# Mutating a minibinder against a flavin reductase like domain-containing protein

The target is a flavin reductase like domain-containing protein.

Target sequence: MTATPLDLVTGADLRRAMGHWATGIAVITTSDGGAIAGLVSNSFTSISLDPPLVSWAVDKKSSSFEIWNRTDNYAVHILSESHRDLVARFAAKGTDKFAGLAWEPGTLGSPIVADDVPHLECRLWQRVDAGDHVILIGEVVSVSDPEEFVPLTNHVYWAK

Starting binder sequence: ERARERAEALGMTIVELVDRFFEYARENRDSGLTAQELTEAFLRRVNGDGAEDVDIRITVELLMEEIDPDMLRIFLQTLFPNQ

A model of the two together, with the target as the first chain:
Amino acid sequence: MTATPLDLVTGADLRRAMGHWATGIAVITTSDGGAIAGLVSNSFTSISLDPPLVSWAVDKKSSSFEIWNRTDNYAVHILSESHRDLVARFAAKGTDKFAGLAWEPGTLGSPIVADDVPHLECRLWQRVDAGDHVILIGEVVSVSDPEEFVPLTNHVYWAK
Amino acid sequence: ERARERAEALGMTIVELVDRFFEYARENRDSGLTAQELTEAFLRRVNGDGAEDVDIRITVELLMEEIDPDMLRIFLQTLFPNQ
Repeated sequence: MTATPLDLVTGADLRRAMGHWATGIAVITTSDGGAIAGLVSNSFTSISLDPPLVSWAVDKKSSSFEIWNRTDNYAVHILSESHRDLVARFAAKGTDKFAGLAWEPGTLGSPIVADDVPHLECRLWQRVDAGDHVILIGEVVSVSDPEEFVPLTNHVYWAK
Repeated sequence: ERARERAEALGMTIVELVDRFFEYARENRDSGLTAQELTEAFLRRVNGDGAEDVDIRITVELLMEEIDPDMLRIFLQTLFPNQ
């Protein structure tokens, strides 16, 4: 068997292509037995309306991966321009990213770190092993939906 | 954790360091620099140019280790897709 052009796609080739794909930016939080974690994600997407399912993917190299791999709930915060400050906070590693941040536990316990953006509270539906990530499919049990919203996209976040 | 200690020695939290880095990257995205060169330029400003600051210097590797891998992916994918 010889390699074909399809066998030559690298992760760098994929990253280059995906640079053209516009995404939102979300902060996703969880609580598992008092341990809390939060991450920035641009892999969040809608999956199903009936049942109401969403998904995102956590990197297996995440410093909080063990929490994500066992938790049964998470909250998704769809960020707006007015919450750009949350991106750097949740992009940094470590547990002190919640220190000094006003938040309240949500319906299933996941921290709600911004109550004036669309946020979805999810019960874990299924984990799917996906190479260097795990996909976390969640069933949406609560939705908060503000009247006005200007989404923060990956291209807007990095614009001058 | 060496980056945290060094950031504290320079008077900032690791979150502040990451925030300043992202702001710098945003402001300088049209510079023509590679990701490595842009990061080195940022760290030169943060570390200062004093000859006596070697023990508190933050290196590119140390900074990158403090950023969540999915955020690094977003950063590279959006600003440096050809790298």

All structures and binding effects here are model predictions, so experiments might show something different.

## 1. Val18Tyr, Ile67Gln and Gln77Leu

The template, meaning the best design so far, is initially the starting binder. What happens when it takes Val18Tyr, Ile67Gln and Gln77Leu together?

Result: Predicted binding is much weaker, and the template stays. In the template, Val18 rests on target Ala88, Ile67 grazes Ala91 and Lys93, and Gln77 lies against Arg15 and Met18. The mutant has no reliable bound pose. Tyrosine may be too bulky beside Ala88, but no mutation can be singled out.

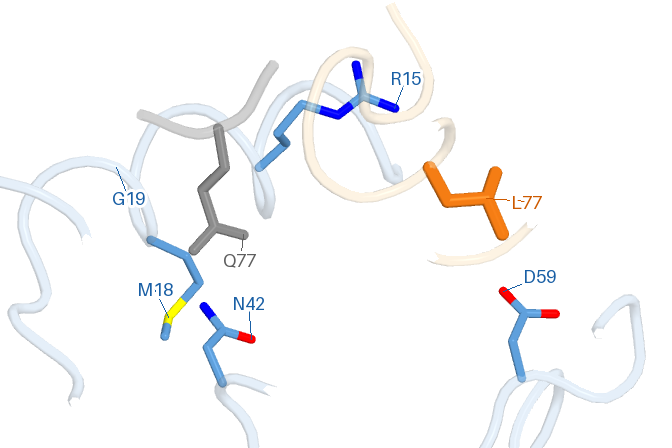
Gln77Leu overlaid on the template's pose near target Arg15 and Met18, with the old side chain gray, the new one orange and target residues blue. Only one of the repeated predictions is pictured each time, with dashes for its possible hydrogen bonds; the text follows the consensus of the predictions, so the two can differ.

## 2. Val15Ile, Glu65Asp and Ile74Met

How does the binder respond to Val15Ile, Glu65Asp and Ile74Met, all in helices?

Result: The predicted effect is positive, and this mutant becomes the template. Ile15 keeps valine's contact with target Arg89, and Asp65 keeps the backbone hydrogen bond to Lys93. Where Ile74 met Asn42, the longer Met74 also reaches Ile25 and Asn154. Elsewhere, binder Asp30 loses its salt bridge to Lys160. Fuller packing could explain the gain, though this mutant cannot show which mutation matters.

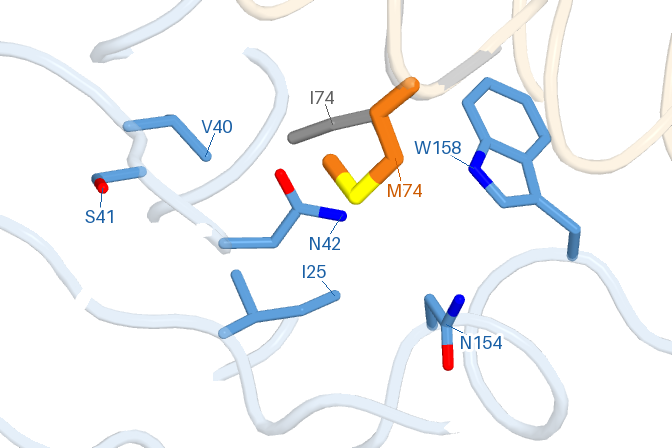
Ile74Met with target Ile25, Asn42 and Asn154.

## 3. Asp65Leu, Glu66Tyr and Ile67Glu

What follows from Asp65Leu, Glu66Tyr and Ile67Glu, where helix 4 runs into a loop?

Result: The combination is expected to hurt badly and is dropped. Glu67 gains hydrogen bonds to target Ser63 and a salt bridge to Lys97. However, positions 65 and 66 lose their backbone bonds to Lys93, and binder Asp68 loses its own to Ala91. Contacts from binder Arg26 to Tyr157 and Pro69 to Ser62 also suffer. The new polar pairings apparently cannot compensate for a displaced backbone.

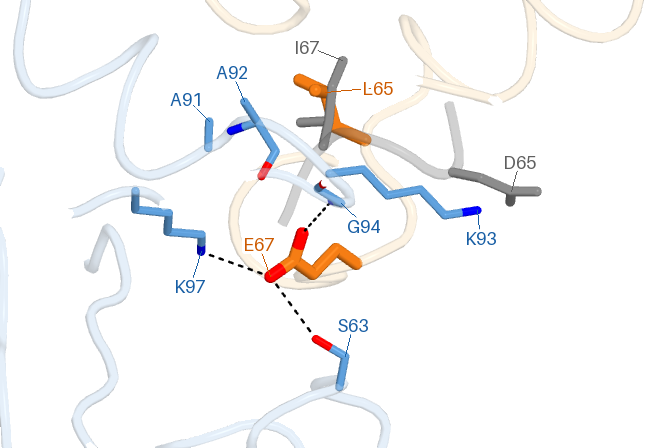
Ile67Glu and Asp65Leu near target Ser63, Lys93 and Lys97, with the old binder overlaid on the new pose.

## 4. Arg29Leu

What does Arg29Leu do in the loop after helix 2?

Result: Predicted binding is weaker, so Arg29 stays. Arginine donates a hydrogen bond to the backbone of target Trp158 and lies along Lys160, whereas leucine only brushes them. The position seems to need reach and a hydrogen-bond donor.

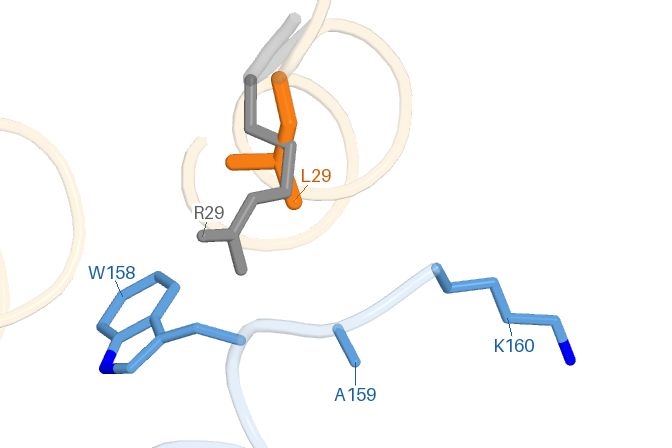
Arg29Leu beside target Trp158, Ala159 and Lys160.

## 5. Asp70Lys

How does the charge reversal Asp70Lys fare in helix 5?

Result: It is predicted to impair binding severely and is not kept. Asp70 sits near target Asp59, so a positive charge might look attractive. Yet the aspartate hydrogen-bonds to His133 and the Asp59 backbone, while lysine makes only glancing contacts around Val40 to Asn42 and His133. Those bonds probably outweigh the repulsion between like charges.

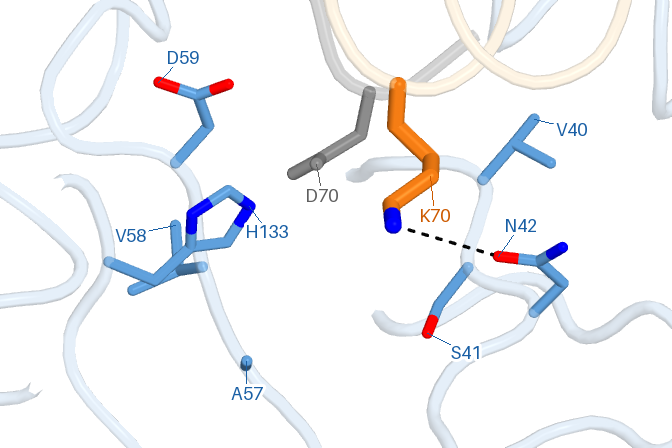
Asp70Lys among target Val40, Asn42, Asp59 and His133.

## 6. Met74Ile

What if Met74Ile restores the starting residue in helix 5?

Result: Predicted binding is essentially unchanged, and the template keeps Met74. Isoleucine retains target Asn42 but gives up Ile25 and Asn154. Meanwhile, binder Arg26 gains a bond to the Tyr157 backbone, and binder Asn82 settles against Arg16. Methionine's extra reach is therefore unlikely to explain mutant 2's gain by itself.

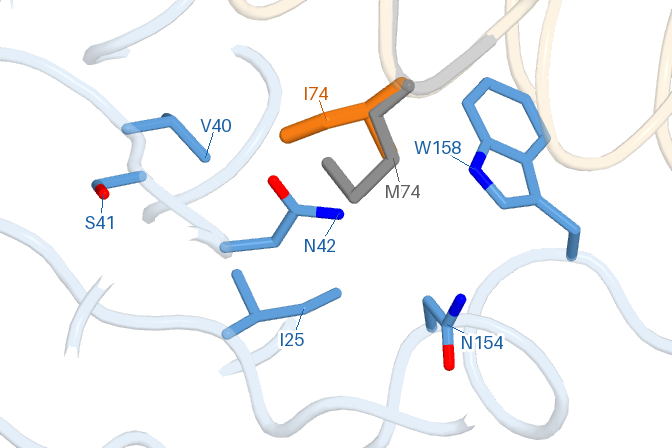
Met74Ile with target Ile25, Asn42 and Asn154.

## 7. Phe22Arg

What is the effect of Phe22Arg in helix 2?

Result: The predicted effect is strongly negative, and Phe22 remains. Its ring nestles against target Ala88, Ala91, Tyr157 and Trp158, a largely nonpolar patch. With arginine, no dependable pose emerges. Losing the ring and placing a charge on that surface are both likely to be costly.

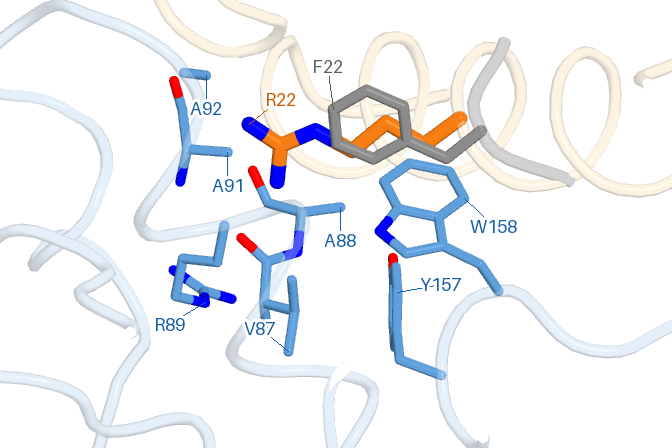
Phe22Arg overlaid on the template's pose among target Ala88, Ala91, Tyr157 and Trp158.

## 8. Ala25Lys, Pro69Lys and Met74Tyr

Where do the helix mutations Ala25Lys, Pro69Lys and Met74Tyr take the design?

Result: Predicted binding is far weaker, leaving the template in place. Ala25 lies just within reach of target Trp158, Pro69 fits against Asp59, Lys61 and Ser62, and Met74 against Ile25, Asn42 and Asn154. The mutant cannot be placed with confidence. Every replacement is larger, so crowding is plausible, but the culprit is unknown.

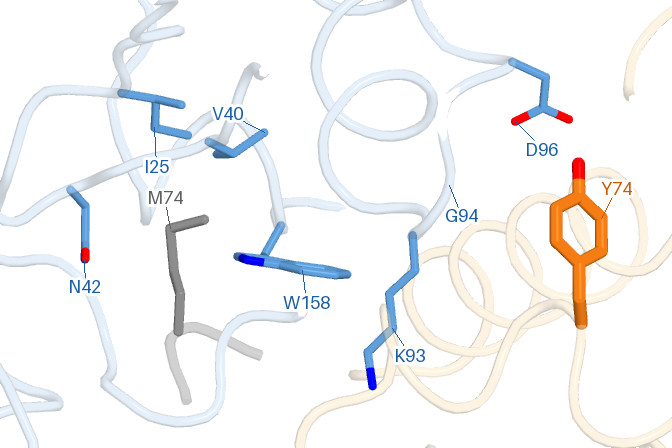
Met74Tyr overlaid on the template's pose near target Ile25, Val40 and Asn42.

## 9. Arg26Tyr, Glu27Pro and Thr78Glu

What comes of Arg26Tyr and Glu27Pro in helix 2, with Thr78Glu in helix 5?

Result: Together they are expected to hurt greatly and are discarded. Arg26 hydrogen-bonds to target Tyr157 and leans on Trp158, Glu27 skims Lys160, and Thr78 contacts His155 and Trp158. The mutant yields no trustworthy pose. Proline could distort the helix, tyrosine could disrupt the Tyr157 bond, or glutamate could bury a charge beside Trp158.

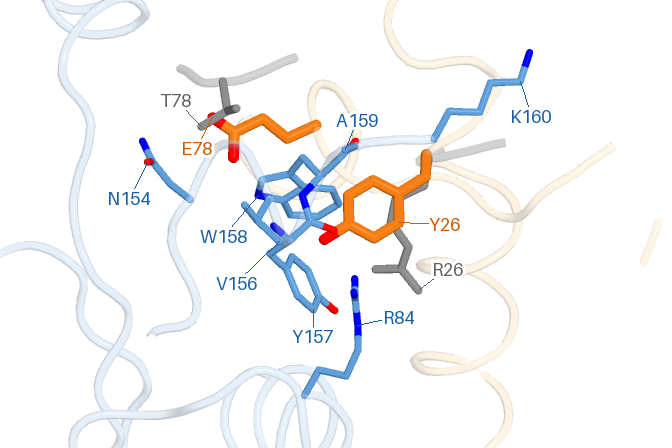
Arg26Tyr and Thr78Glu overlaid on the template's pose near target Tyr157 and Trp158.

## 10. Asp68Glu

What does Asp68Glu, one extra methylene in the loop before helix 5, do?

Result: It is predicted to improve binding, and the mutant becomes the template. Aspartate contacts only target Ala91, through packing and a backbone bond. Glutamate keeps these, hydrogen-bonds to the side chain and backbone of Ser63, forms a salt bridge with Lys97, and lies against Leu39 and Lys93. Binder Asn82 also gains contact with Arg16. The added length seems to reach the partners Glu67 found in mutant 3, this time with the backbone bonds intact.

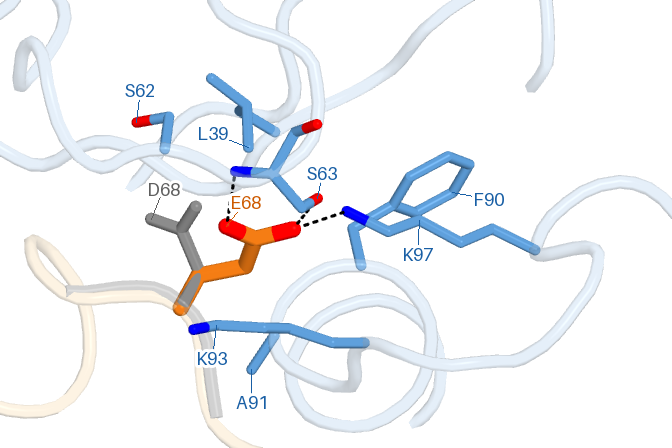
Asp68Glu among target Leu39, Ser63, Ala91, Lys93 and Lys97.

## 11. Gln36Arg

How does Gln36Arg in helix 3 affect the design?

Result: The predicted effect is neutral, and Gln36 stays. Neither side chain makes lasting contact with the target, so the added charge has no evident partner. A new contact between binder Arg26 and target Ala159 brings no clear benefit.

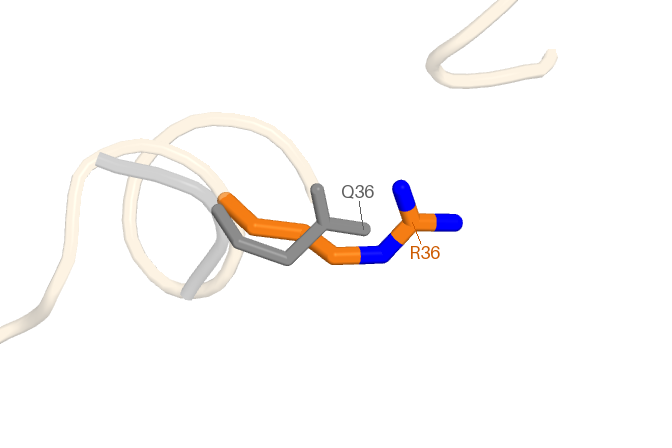
Gln36Arg, with no target residue close enough to be drawn.

## 12. Glu66Leu

What happens with Glu66Leu at the end of helix 4?

Result: Predicted binding holds steady, so the template is retained. Both residues make the same backbone-to-backbone hydrogen bond with target Lys93. That bond needs no particular side chain, which probably explains the tolerance.

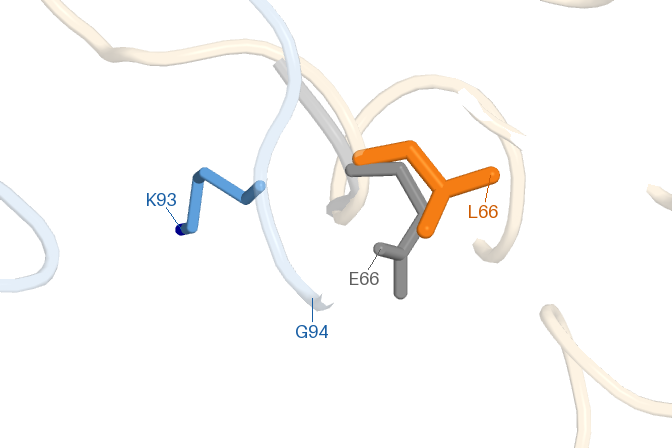
Glu66Leu beside target Lys93 and Gly94.

## 13. Arg4Lys, Glu66Leu and Met71Ala

What does the helix trio Arg4Lys, Glu66Leu and Met71Ala produce?

Result: It is expected neither to help nor to hurt, and is not adopted. Position 4 still grazes target Gly94, and Leu66 keeps its Lys93 bond. Met71 touches Val40, Val87, Ala91, Tyr157 and Trp158, whereas alanine retains only Ala91. Binder Ile14 gains Gly94, and Asp65 loses its Lys93 bond. The contacts do not explain why shedding so much packing costs so little.

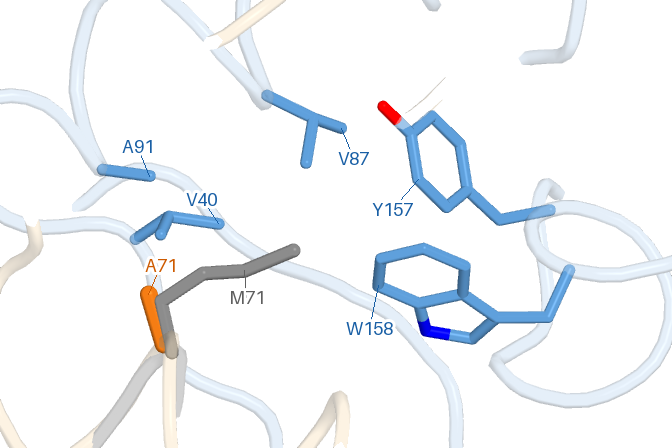
Met71Ala among target Val40, Val87, Ala91, Tyr157 and Trp158.

## 14. Leu76Arg

How does Leu76Arg play out in helix 5?

Result: Predicted binding is about the same, and Leu76 stays. Either residue only brushes target Arg15, perhaps too lightly for the like charges to matter. Binder Met71 loses contact with Tyr157 at no apparent cost.

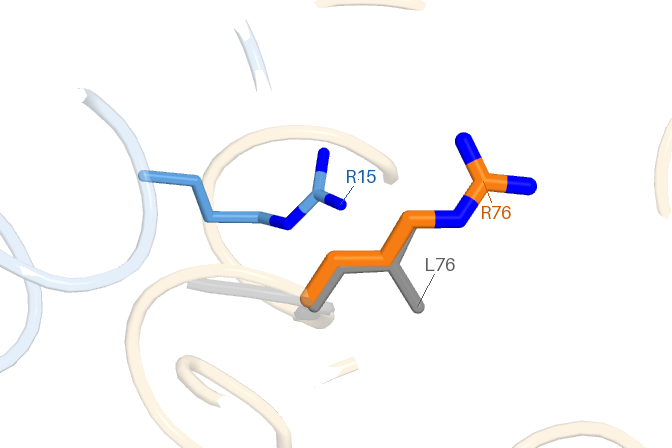
Leu76Arg near target Arg15.

## 15. Ile14Val, Leu62Met and Glu66Leu

What results from Ile14Val in helix 2, with Leu62Met and Glu66Leu in helix 4?

Result: The predicted effect is negligible, and the template stands. Valine still rests on target Thr95, position 62 stays clear of the target, and Leu66 preserves the Lys93 bond. Binder Asp65 loses its Lys93 bond and Asn82 its Arg16 contact, suggesting that neither is essential.

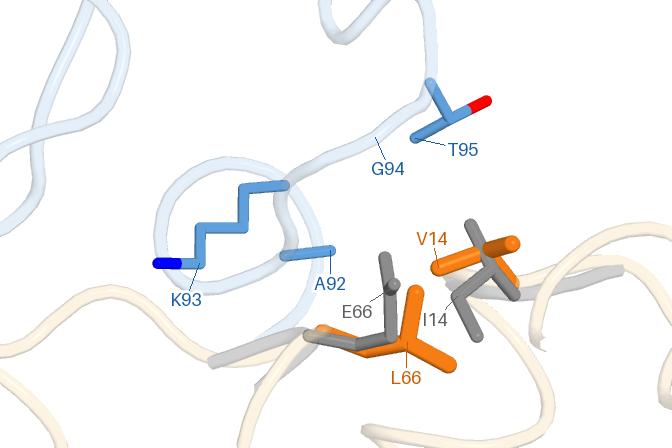
Glu66Leu and Ile14Val near target Lys93, Gly94 and Thr95.

## 16. Glu68Gly

What does removing a loop side chain with Glu68Gly do?

Result: This is predicted to impair binding, so Glu68 is kept. Glycine preserves the backbone bond to target Ala91 but loses the Ser63 bonds, the Lys97 salt bridge and the packing. Binder Ile15 and Val18 also lose contact with Thr95 and Ala92, respectively. Alongside mutant 10, this points to the glutamate side chain as the useful part.

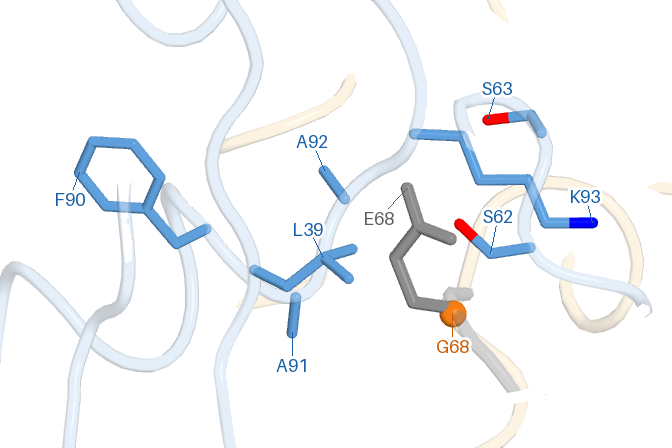
Glu68Gly among target Leu39, Ser63, Ala91 and Lys93.

## 17. Phe75Gln

What is the outcome of Phe75Gln in helix 5?

Result: The predicted effect is negative, and Phe75 remains. Glutamine still touches target Trp158, but a polar amide is probably a poorer partner for the indole than an aromatic ring. Binder Gln77 and Asn82 also lose contact with Met18 and Arg16, respectively.

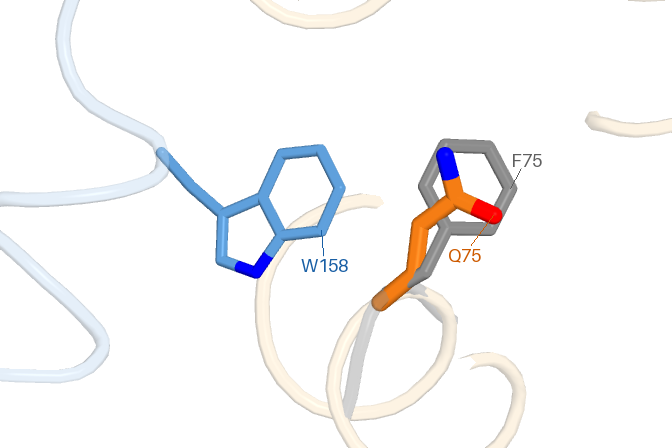
Phe75Gln beside target Trp158.

## What this target wants from a binder

The best design is mutant 10, which carries Val15Ile, Glu65Asp, Asp68Glu and Ile74Met and has a confidently modelled interface. Its predicted binding is stronger than the starting binder's.

Final binder sequence: ERARERAEALGMTIIELVDRFFEYARENRDSGLTAQELTEAFLRRVNGDGAEDVDIRITVELLMDEIEPDMLRMFLQTLFPNQ

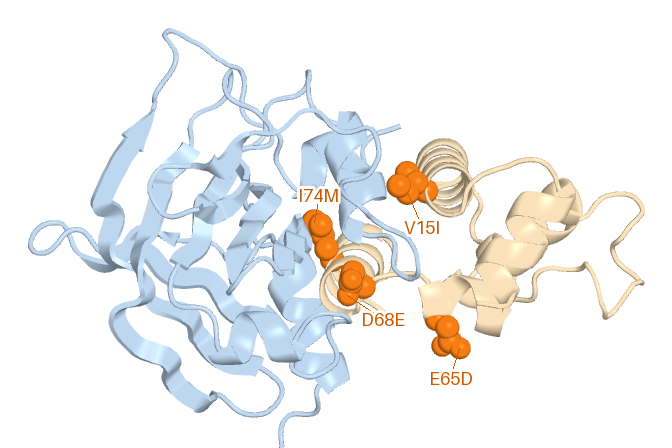
The final complex, with the target pale blue, the binder pale orange and side chains that differ from the start as orange spheres.

The predictions favor aromatic rings at binder positions 22 and 75, against the nonpolar surface around target Trp158, with Arg29 bonding to that residue's backbone. They also favor two precisely placed acids: Glu68, long enough to reach target Ser63 and Lys97, and Asp70, bonding to His133 and the Asp59 backbone. The binder backbone at 66 and 68 is best kept paired with target Lys93 and Ala91.

Binder position 74 accepts methionine or isoleucine, and positions 36, 66 and 76 tolerate the swaps tried singly. Binder Val18, Arg26, Pro69, Gln77 and Thr78 line the interface but change only in combinations, so their individual needs remain uncertain.

The predictions argue against a positive charge at binder position 22 or 70, a polar amide at 75, leucine at 29, a shorter side chain at 68, and new contacts gained at the expense of the backbone pairing.